# Mutating an antibody Fv against a PDZ domain-containing protein

The target is a PDZ domain-containing protein from an Acidobacteriota bacterium.

Target sequence, possibly a single domain: MFHNLSRTIVVAALLAGAAAVHADDPKCSASARECEQRIRQMLSGRRFLGVTIEEQRPGGLVVKAITAKSPAERYGLKEGDRLIALNGRSLTQASAKEFKQILAGARADGKLWLIIWRRGAYRRVDAQLEPYTKEQIDKIIAAHLAESHTTTAGAQ

Starting Fv, numbered sequentially along each chain: VH: EVQLVQSGAEVKKPGESLKISCQAFGYTFTNYFMEWIRQMPGQGLEWIGLIDPKDGFINYNENFKGQATLSADKSSSTAYLQWSSLKASDTAMYFCARGNGPDEYSGPNAYWGQGTMVTVSS VL: DVVMTQTPLSLPVTPGEPASISCTSGQSSVDSDEDTSLHWYLQKPGQSPKLLIYKVSNRFSGVPDRFSGSGSGTDFTLKISRVEAEDVGVYFCSQEKINLSTFGQGTKLEIK

Folding the sequences together gives this model.
């Protein structure tokens, strides 16, 4: 595990935008059915990778967590990987914001050619952004309803 | 069998440029990094840098930025080292060596080219 | 001395006797123990370096078991339990770091 005087920023990297709806959920005032429909509509057609990134000082990005059954897990990213390059673009001095921008501009076919530093060596991880599966959407909805169902407020 | 074959020896004058090649055989060229190391006569080894042939990612030794340029041609499985504005102190044996690949137990630089002697004299 | 420091630089040995070469990182890496990429090479006269030991203690394929590596932190050792005539050459340690791989100065092993 790589530790330093790091400024820790936790970022879930999703292509085509907003993972943030679930990370900063407002209190949900809508019915369970309405919340389900809204989340399902928001996730429809979106692609994701499924990593949580920690920003390091003096620079760089480390995988803090891997979302279960995500493209990141399937293609072999692991907690502790330091991200070095994505599709030929250096990440060694990148912020989490820059990483999200590079992912947003990823190839139309969703291919991601990652260079990582793992256990003292450079490694290549060839991954692909993928749409959410129905099972993944169902799990997200279930987790939202279980956490937010008893509170009142609009959900976004 | 894994083999790296480098271009032949070169004699240069100060201020000239260099381009040497390293052709890979016996493995999938784009699955492994390629590294360059030099050895001045009677001296130790200096790491120059590495390249990922698949996407062109390059990491240079800071001491050689601006002098060394790495490149790779996937279609010919060949890596190149270019060196601008040679000095007499750049006289050395230049090696390519296969870097890390997908198997973390394969060893870092298990396979080396035969070396390219570059002599720079006025 | 920010790089690898080897001792001794010259090592004359009587055949059949043990030999030991030390490699010290001039500055400790802040990496975890999983980032220890310390390797040993032998360069025989007129040849390219050949990998002996990788990641501190792992013998590369075909390397005789009289060669062993150990160490941690900043201090690493290559041992040859019984030196043979074919072991002559220059031994280098190396360490991979994210932005730089470094080599020790070399230890010339000779038969007395």
């Amino acid at each position: 595990m790589f530790h330093n005087l790091s400024r820790t920023i936790v970022v879930a990297a999703l292509l085509a935008g907003a993972a943030a709806v679930h990370a900063d959920d407002p209190k949900c005032s809508a019915s369970a059915r309405e919340c389900e429909q809204r989340i399902r509509q928001m996730l429809s057609g979106r692609r994701f990778l499924g990593v949580t990134i920690e920003e390091q000082r003096p620079g760089g990005l480390v995988v803090k967590a891997i979302t279960a059954k995500s493209p990141a897990e399937r293609y072999g990213l692991k907690e502790g990987d330091r991200l070095i390059a994505l599709n030929g673009r250096s990440l060694t001095q990148a912020s989490a914001k820059e990483f999200k921008q590079i992912l947003a501009g990823a190839r139309a076919d969703g291919k991601l050619w990652l260079i990582i530093w793992r256990r003292g060596a450079y490694r290549r991880v060839d991954a692909q952004l993928e749409p959410y599966t129905k099972e993944q959407i169902d799990k997200i909805i279930a987790a939202h309803l279980a956490e937010s169902h008893t509170t009142t407020a609009g959900a976004q | 069998e894994v083999q790296l074959v480098q271009s032949g020896a070169e004699v240069k004058k100060p201020g000239e440029s260099l381009k040497i090649s390293c052709q890979a055989f016996g493995y999938t060229f784009t699955n492994y990094f390629m590294e360059w190391i030099r050895q001045m006569p009677g001296q130790g080894l200096e790491w120059i840098g590495l390249i990922d042939p698949k996407d062109g990612f390059i990491n240079y030794n800071e001491n050689f930025k601006g002098q060394a340029t790495l490149s790779a041609d996937k279609s010919s499985s060949t890596a190149y080292l270019q060196w601008s504005s040679l000095k007499a102190s750049d006289t050395a044996m230049y090696f390519c060596a296969r870097g890390n690949g997908p198997d973390e137990y394969s060893g870092p630089n298990a396979y080396w080219g035969q070396g390219t002697m570059v002599t720079v004299s006025s | 001395d920010v790089v690898m420091t080897q001792t001794p630089l010259s090592l004359p040995v009587t055949p059949g006797e043990p030999a030991s070469i030390s490699c010290t990182s001039g500055q400790s890496s802040v990496d975890s123990d999983e980032d220890t990429s310390l390797h040993w090479y032998l360069q025989k006269p007129g040849q390219s370096p050949k990998l002996l030991i990788y990641k501190v203690s792992n013998r590369f394929s075909g390397v005789p078991d009289r060669f062993s590596g150990s160490g941690s932190g900043t201090d690493f050792t290559l041992k040859i339990s019984r030196v043979e005539a074919e072991d002559v050459g220059v031994y280098f340690c190396s360490q991979e770091k994210i932005n730089l791989s470094t080599f020790g100065q070399g230890t010339k092993l000779e038969i007395k």

Every structure and outcome here comes from computational prediction, with nothing measured in a lab.

## Variant 1

Q: Can you tell me whether light-chain S37Y makes this Fv a weaker binder?

A: Yes, it is predicted to be weaker. In CDR-L1, S37 rests against target G120. With tyrosine there, the Fv cannot be placed reliably on the target, so crowding by the larger ring is only a guess. The starting design remains the incumbent.

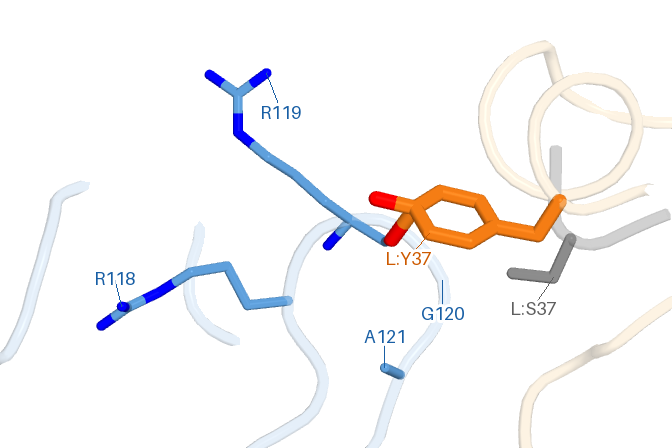
Light-chain S37Y near target R119 and G120, with the old side chain gray, the new one orange and target residues blue. Throughout, dashed lines are the polar contacts of just the one model drawn; a bond that most other predictions lack is treated as absent in the text.

## Variant 2

Q: Does heavy-chain E104L with light-chain S32Y retain less affinity than the incumbent?

A: Yes, it is modelled to retain less. In CDR-H3, E104 forms a salt bridge with target R119 and a backbone hydrogen bond to target R123, while S32 in CDR-L1 has no consistent partner. Leucine cannot form that salt bridge, which may matter, but the variant's binding geometry is uncertain and either mutation could be responsible. Both are dropped.

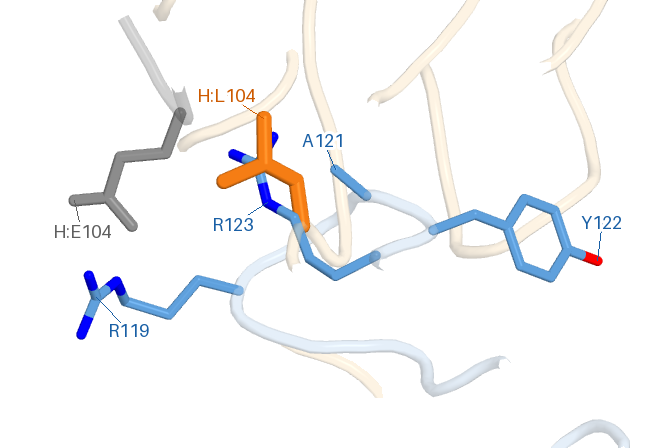
Heavy-chain E104L, overlaid on the earlier design's pose, near target R119 and R123.

## Variant 3

Q: Do heavy-chain N100K and light-chain S37K impair binding?

A: Yes, predicted binding is impaired. N100 in CDR-H3 only grazes target A121, Y122 and R123, and light-chain S37 lies against target G120. No dependable complex emerges with the lysines. Added positive charge may suit this arginine-bearing stretch poorly, and neither mutation is kept.

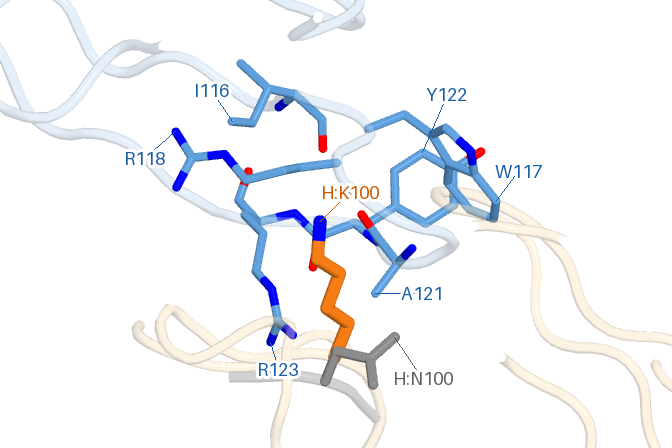
Heavy-chain N100K, overlaid on the earlier design's pose, near target A121, Y122 and R123.

## Variant 4

Q: What would you expect heavy-chain N100L with light-chain V30I to do to binding strength, if anything?

A: Probably weaken it, according to the prediction. Leucine removes the polar amide beside target A121, Y122 and R123, while isoleucine enlarges a CDR-L1 residue with no regular target contact. The variant has no reliable placement, so its contacts cannot tell us why. The incumbent stands.

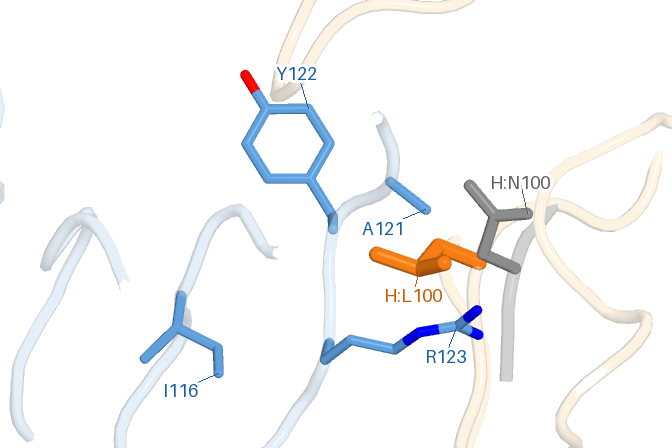
Heavy-chain N100L, overlaid on the earlier design's pose, near target I116, A121, Y122 and R123.

## Variant 5

Q: Good or bad for binding: heavy-chain N100M with light-chain E96Y?

A: Bad, as computed, and both are discarded. E96 in CDR-L3 skims target W117, G120 and A121, and where the new residues sit is unresolved. Every replacement of heavy-chain N100 so far loses, hinting that a small polar residue fits there, although each comes with a second mutation.

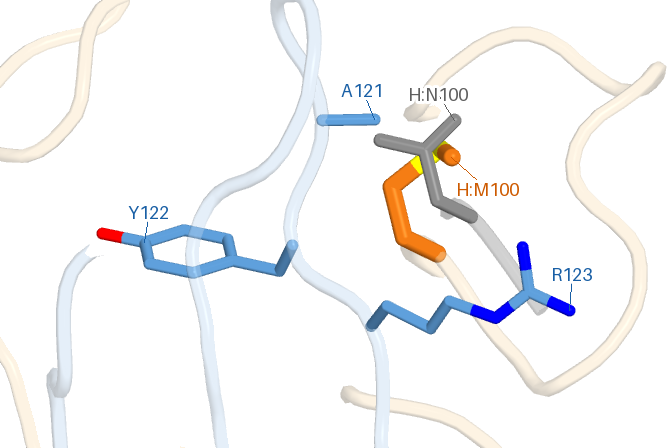
Heavy-chain N100M near target A121, Y122 and R123.

## Variant 6

Q: Might heavy-chain D55T with light-chain S37Y make this a weaker binder?

A: Not weaker; it is predicted to be stronger, in fact. In CDR-H2, D55 contacts target G88, whereas T55 meets target W113, plausibly because its methyl group suits an aromatic surface. Light-chain Y37 keeps the contact with target G120, lies along target R119 and hydrogen-bonds to that arginine's backbone. Heavy-chain F57 also gains contact with target Y122, and heavy-chain D103 a backbone hydrogen bond to target R123.

S37Y loses on its own, so D55T evidently helps when the tyrosine is present. Whether the tyrosine now helps too is unknown. Both enter the new incumbent.

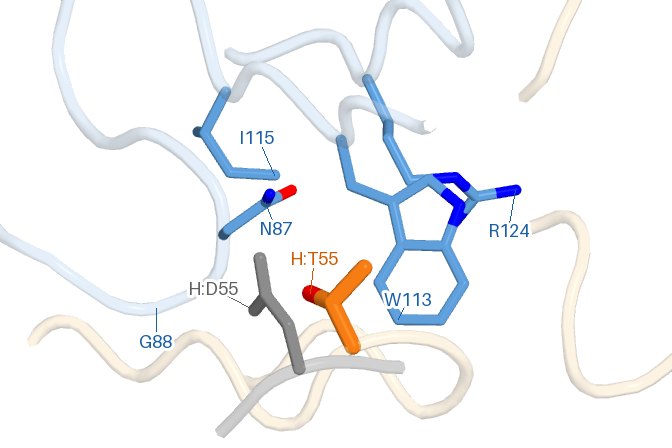
Heavy-chain D55T near target G88, W113 and I115.

## Variant 7

Q: Does the heavy-chain F57W variant hold less affinity than the incumbent?

A: No, it is modelled to hold more, and W57 is carried forward. Both rings at this CDR-H2 position press against target I84, I115 and Y122. The larger indole probably covers this hydrophobic strand surface more fully. The gain comes even though heavy-chain D103 loses its backbone hydrogen bond to target R123.

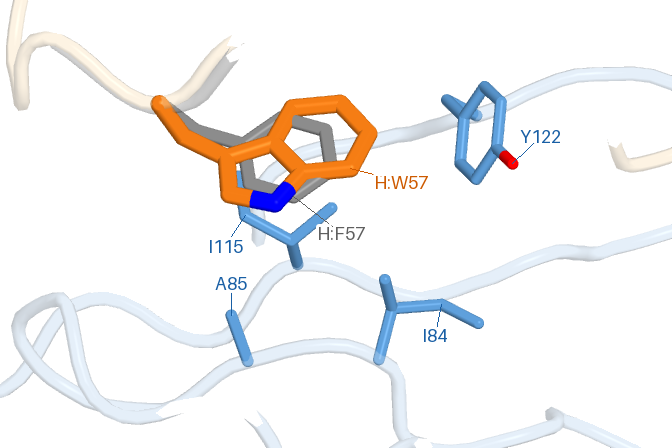
Heavy-chain F57W near target I84, A85, I115 and Y122.

## Variant 8

Q: Do light-chain K97G and I98P impair binding?

A: Yes, computed binding suffers. In CDR-L3, position 97 only brushes target W117 before and after. I98 packs against target R82, W117 and Y122, but proline keeps just the W117 packing and the backbone hydrogen bond to Y122. Heavy-chain N59 also stops packing against target Y122. Proline's shorter reach is a plausible cause, though glycine may also loosen the loop. Neither is kept.

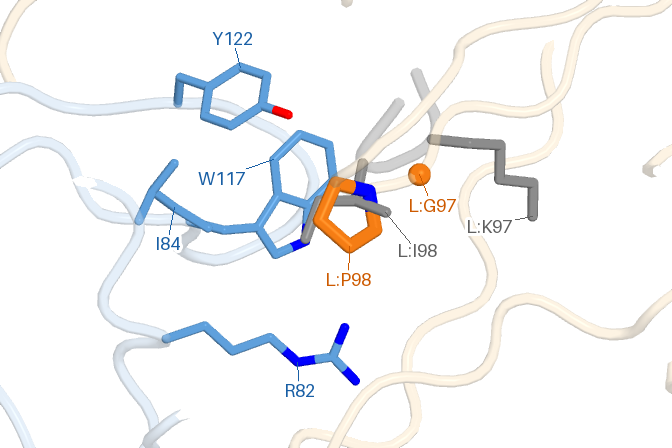
Light-chain K97G and I98P near target R82, I84, W117 and Y122.

## Variant 9

Q: How would you expect heavy-chain T30E and F33R to affect binding strength, if at all?

A: Probably weaken it, and the predicted loss is large. In CDR-H1, T30 makes a backbone hydrogen bond to target R124, and F33 sits against target I115, Y122 and R123. The variant yields no trustworthy arrangement. Arginine would put positive charge beside a hydrophobic patch and target arginines, a likely mismatch, but T30E may share the blame. Both are rejected.

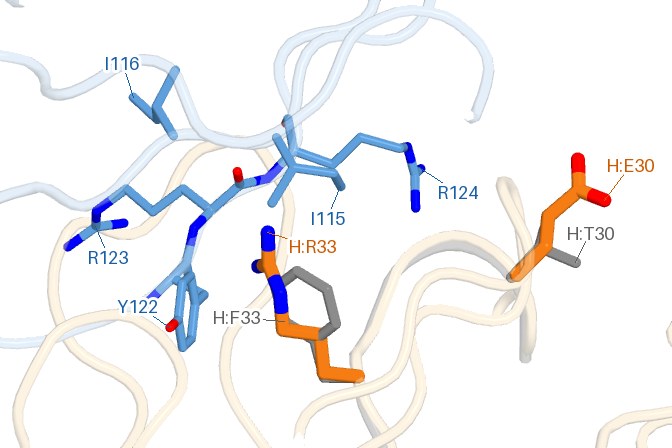
Heavy-chain T30E and F33R, overlaid on the earlier design's pose, near target I115, Y122, R123 and R124.

## Variant 10

Q: Good or bad for binding: heavy-chain F33S and W57L?

A: Bad, by a wide predicted margin. Both original rings contact target I115 and Y122. Without them the Fv docks differently, with S33 against target W117 and L57 against target R82 and I84. This suggests that the rings help set the orientation, though their separate shares are unknown. The incumbent keeps both aromatics.

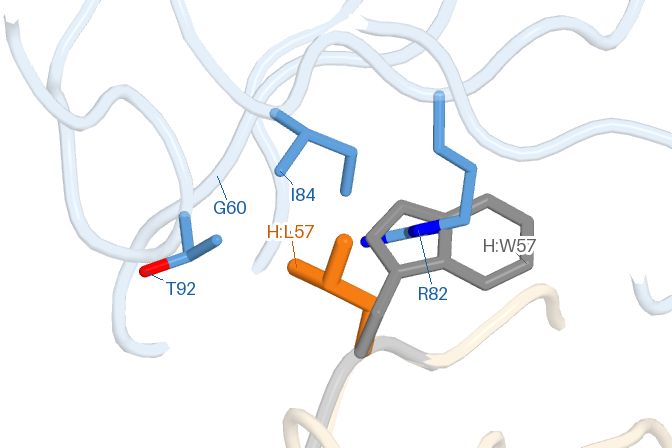
Heavy-chain W57L, with the old binder overlaid on the new pose, near target R82 and I84.

## Variant 11

Q: Could you tell me whether heavy-chain W57V makes a weaker binder?

A: Yes, a weaker one in the prediction. Of tryptophan's target partners I84, I115 and Y122, valine retains only I115. The Fv shifts: heavy-chain F33, W47 and N59 pick up target R124, Y122 and I84, respectively, while light-chain I98 loses its packing against target Y122. These new contacts apparently cannot replace the broad ring, so W57 stays.

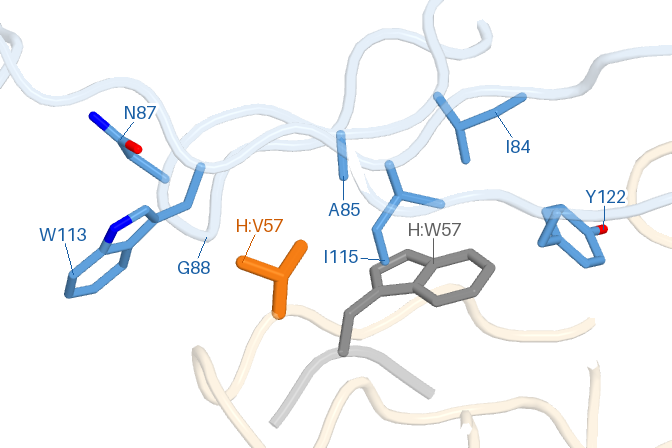
Heavy-chain W57V near target I84, I115 and Y122.

## Variant 12

Q: With light-chain E96P and K97S, does the Fv retain less affinity than the incumbent?

A: No, its computed affinity is higher, and both mutations join the incumbent. These CDR-L3 positions remain marginal: both graze target W117, and position 96 still skims target G120 but leaves A121. Elsewhere, heavy-chain W57 gains target A85, while heavy-chain N59 and light-chain I98 lose packing against target Y122. The contacts do not clearly explain the gain; a more favorable loop shape is one possibility.

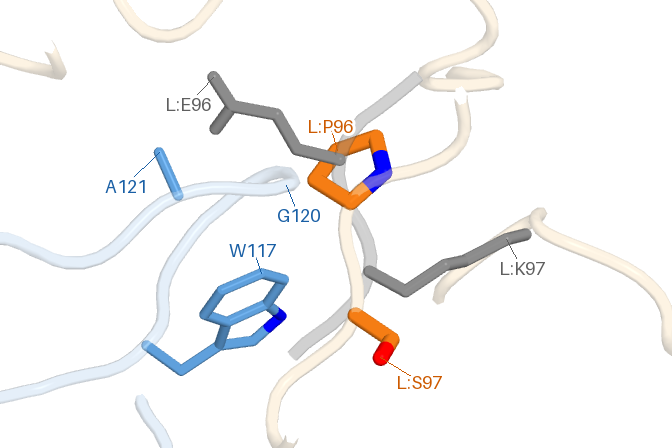
Light-chain E96P and K97S near target W117, G120 and A121.

## Variant 13

Q: Does heavy-chain W57F impair binding?

A: Yes, modelled binding is impaired. W57 now spans target I84, A85, W113, I115 and Y122. Phenylalanine reaches all but W113, which heavy-chain K54 contacts instead. As in variant 7, the larger ring seems to fit better, and it is retained.

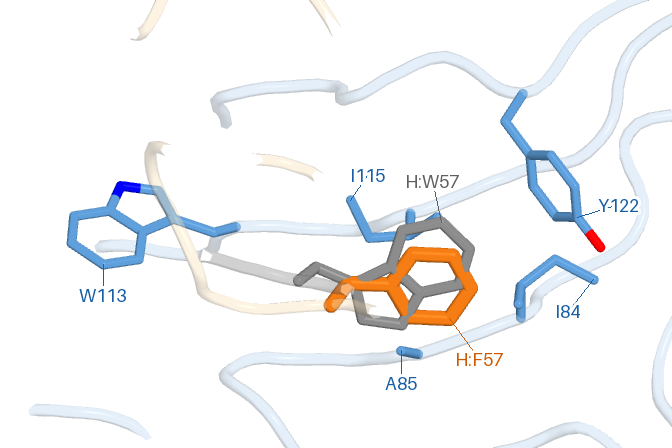
Heavy-chain W57F near target I84, A85, W113, I115 and Y122.

## Variant 14

Q: What, if anything, would you expect heavy-chain S106G with light-chain I98P to do to binding?

A: Probably weaken it, the prediction says. S106 in CDR-H3 has no stable target contact, and glycine there merely brushes target R119, G120 and A121. Light-chain P98 preserves the contact with target W117 and the backbone hydrogen bond to target Y122, but again loses target R82. That repetition casts suspicion on I98P without isolating it. Neither mutation is adopted.

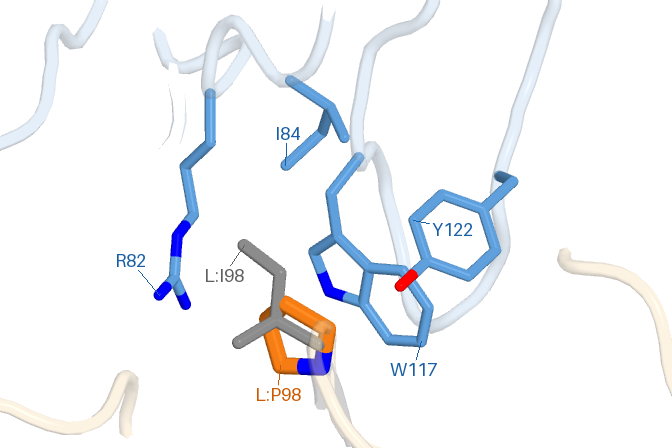
Light-chain I98P near target R82, I84, W117 and Y122.

## The best design and what this target wants

Variant 12 is the best overall, carrying heavy-chain D55T and F57W with light-chain S37Y, E96P and K97S. It is predicted to bind far better than the starting design, and its interface is modelled with confidence.

Final sequence: VH: EVQLVQSGAEVKKPGESLKISCQAFGYTFTNYFMEWIRQMPGQGLEWIGLIDPKTGWINYNENFKGQATLSADKSSSTAYLQWSSLKASDTAMYFCARGNGPDEYSGPNAYWGQGTMVTVSS VL: DVVMTQTPLSLPVTPGEPASISCTSGQSSVDSDEDTYLHWYLQKPGQSPKLLIYKVSNRFSGVPDRFSGSGSGTDFTLKISRVEAEDVGVYFCSQPSINLSTFGQGTKLEIK

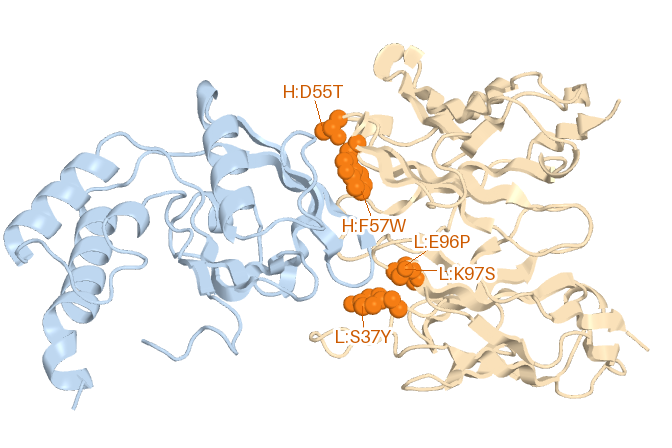
The whole final complex, with the target pale blue, the binder pale orange and side chains that differ from the start as orange spheres.

The predictions favor aromatic coverage of the target strands around I115 and Y122. The clearest preference is at heavy-chain position 57, where tryptophan beats both phenylalanine and valine. Heavy-chain F33 shares that surface and looks worth keeping, although it is only ever changed alongside another residue. Heavy-chain position 55, near target W113, favors threonine over aspartate, at least with light-chain Y37 present.

In the light chain, the favored design has a branched hydrophobic residue, I98, reaching target R82 and W117, preceded by the pair P96 and S97. Light-chain Y37 covers target R119 and G120, but it is unfavorable when introduced alone.

Polar heavy-chain residues complete the modelled interface. D52 forms a salt bridge with target R124, N59 and N100 hydrogen-bond to target Y122, and D103 and E104 make backbone hydrogen bonds to target R123.

The predictions argue against shrinking heavy-chain W57. More tentatively, because the evidence comes from paired mutations, they disfavor adding positive charge near the target's arginines, replacing heavy-chain F33, N100 or E104, and placing proline at light-chain position 98.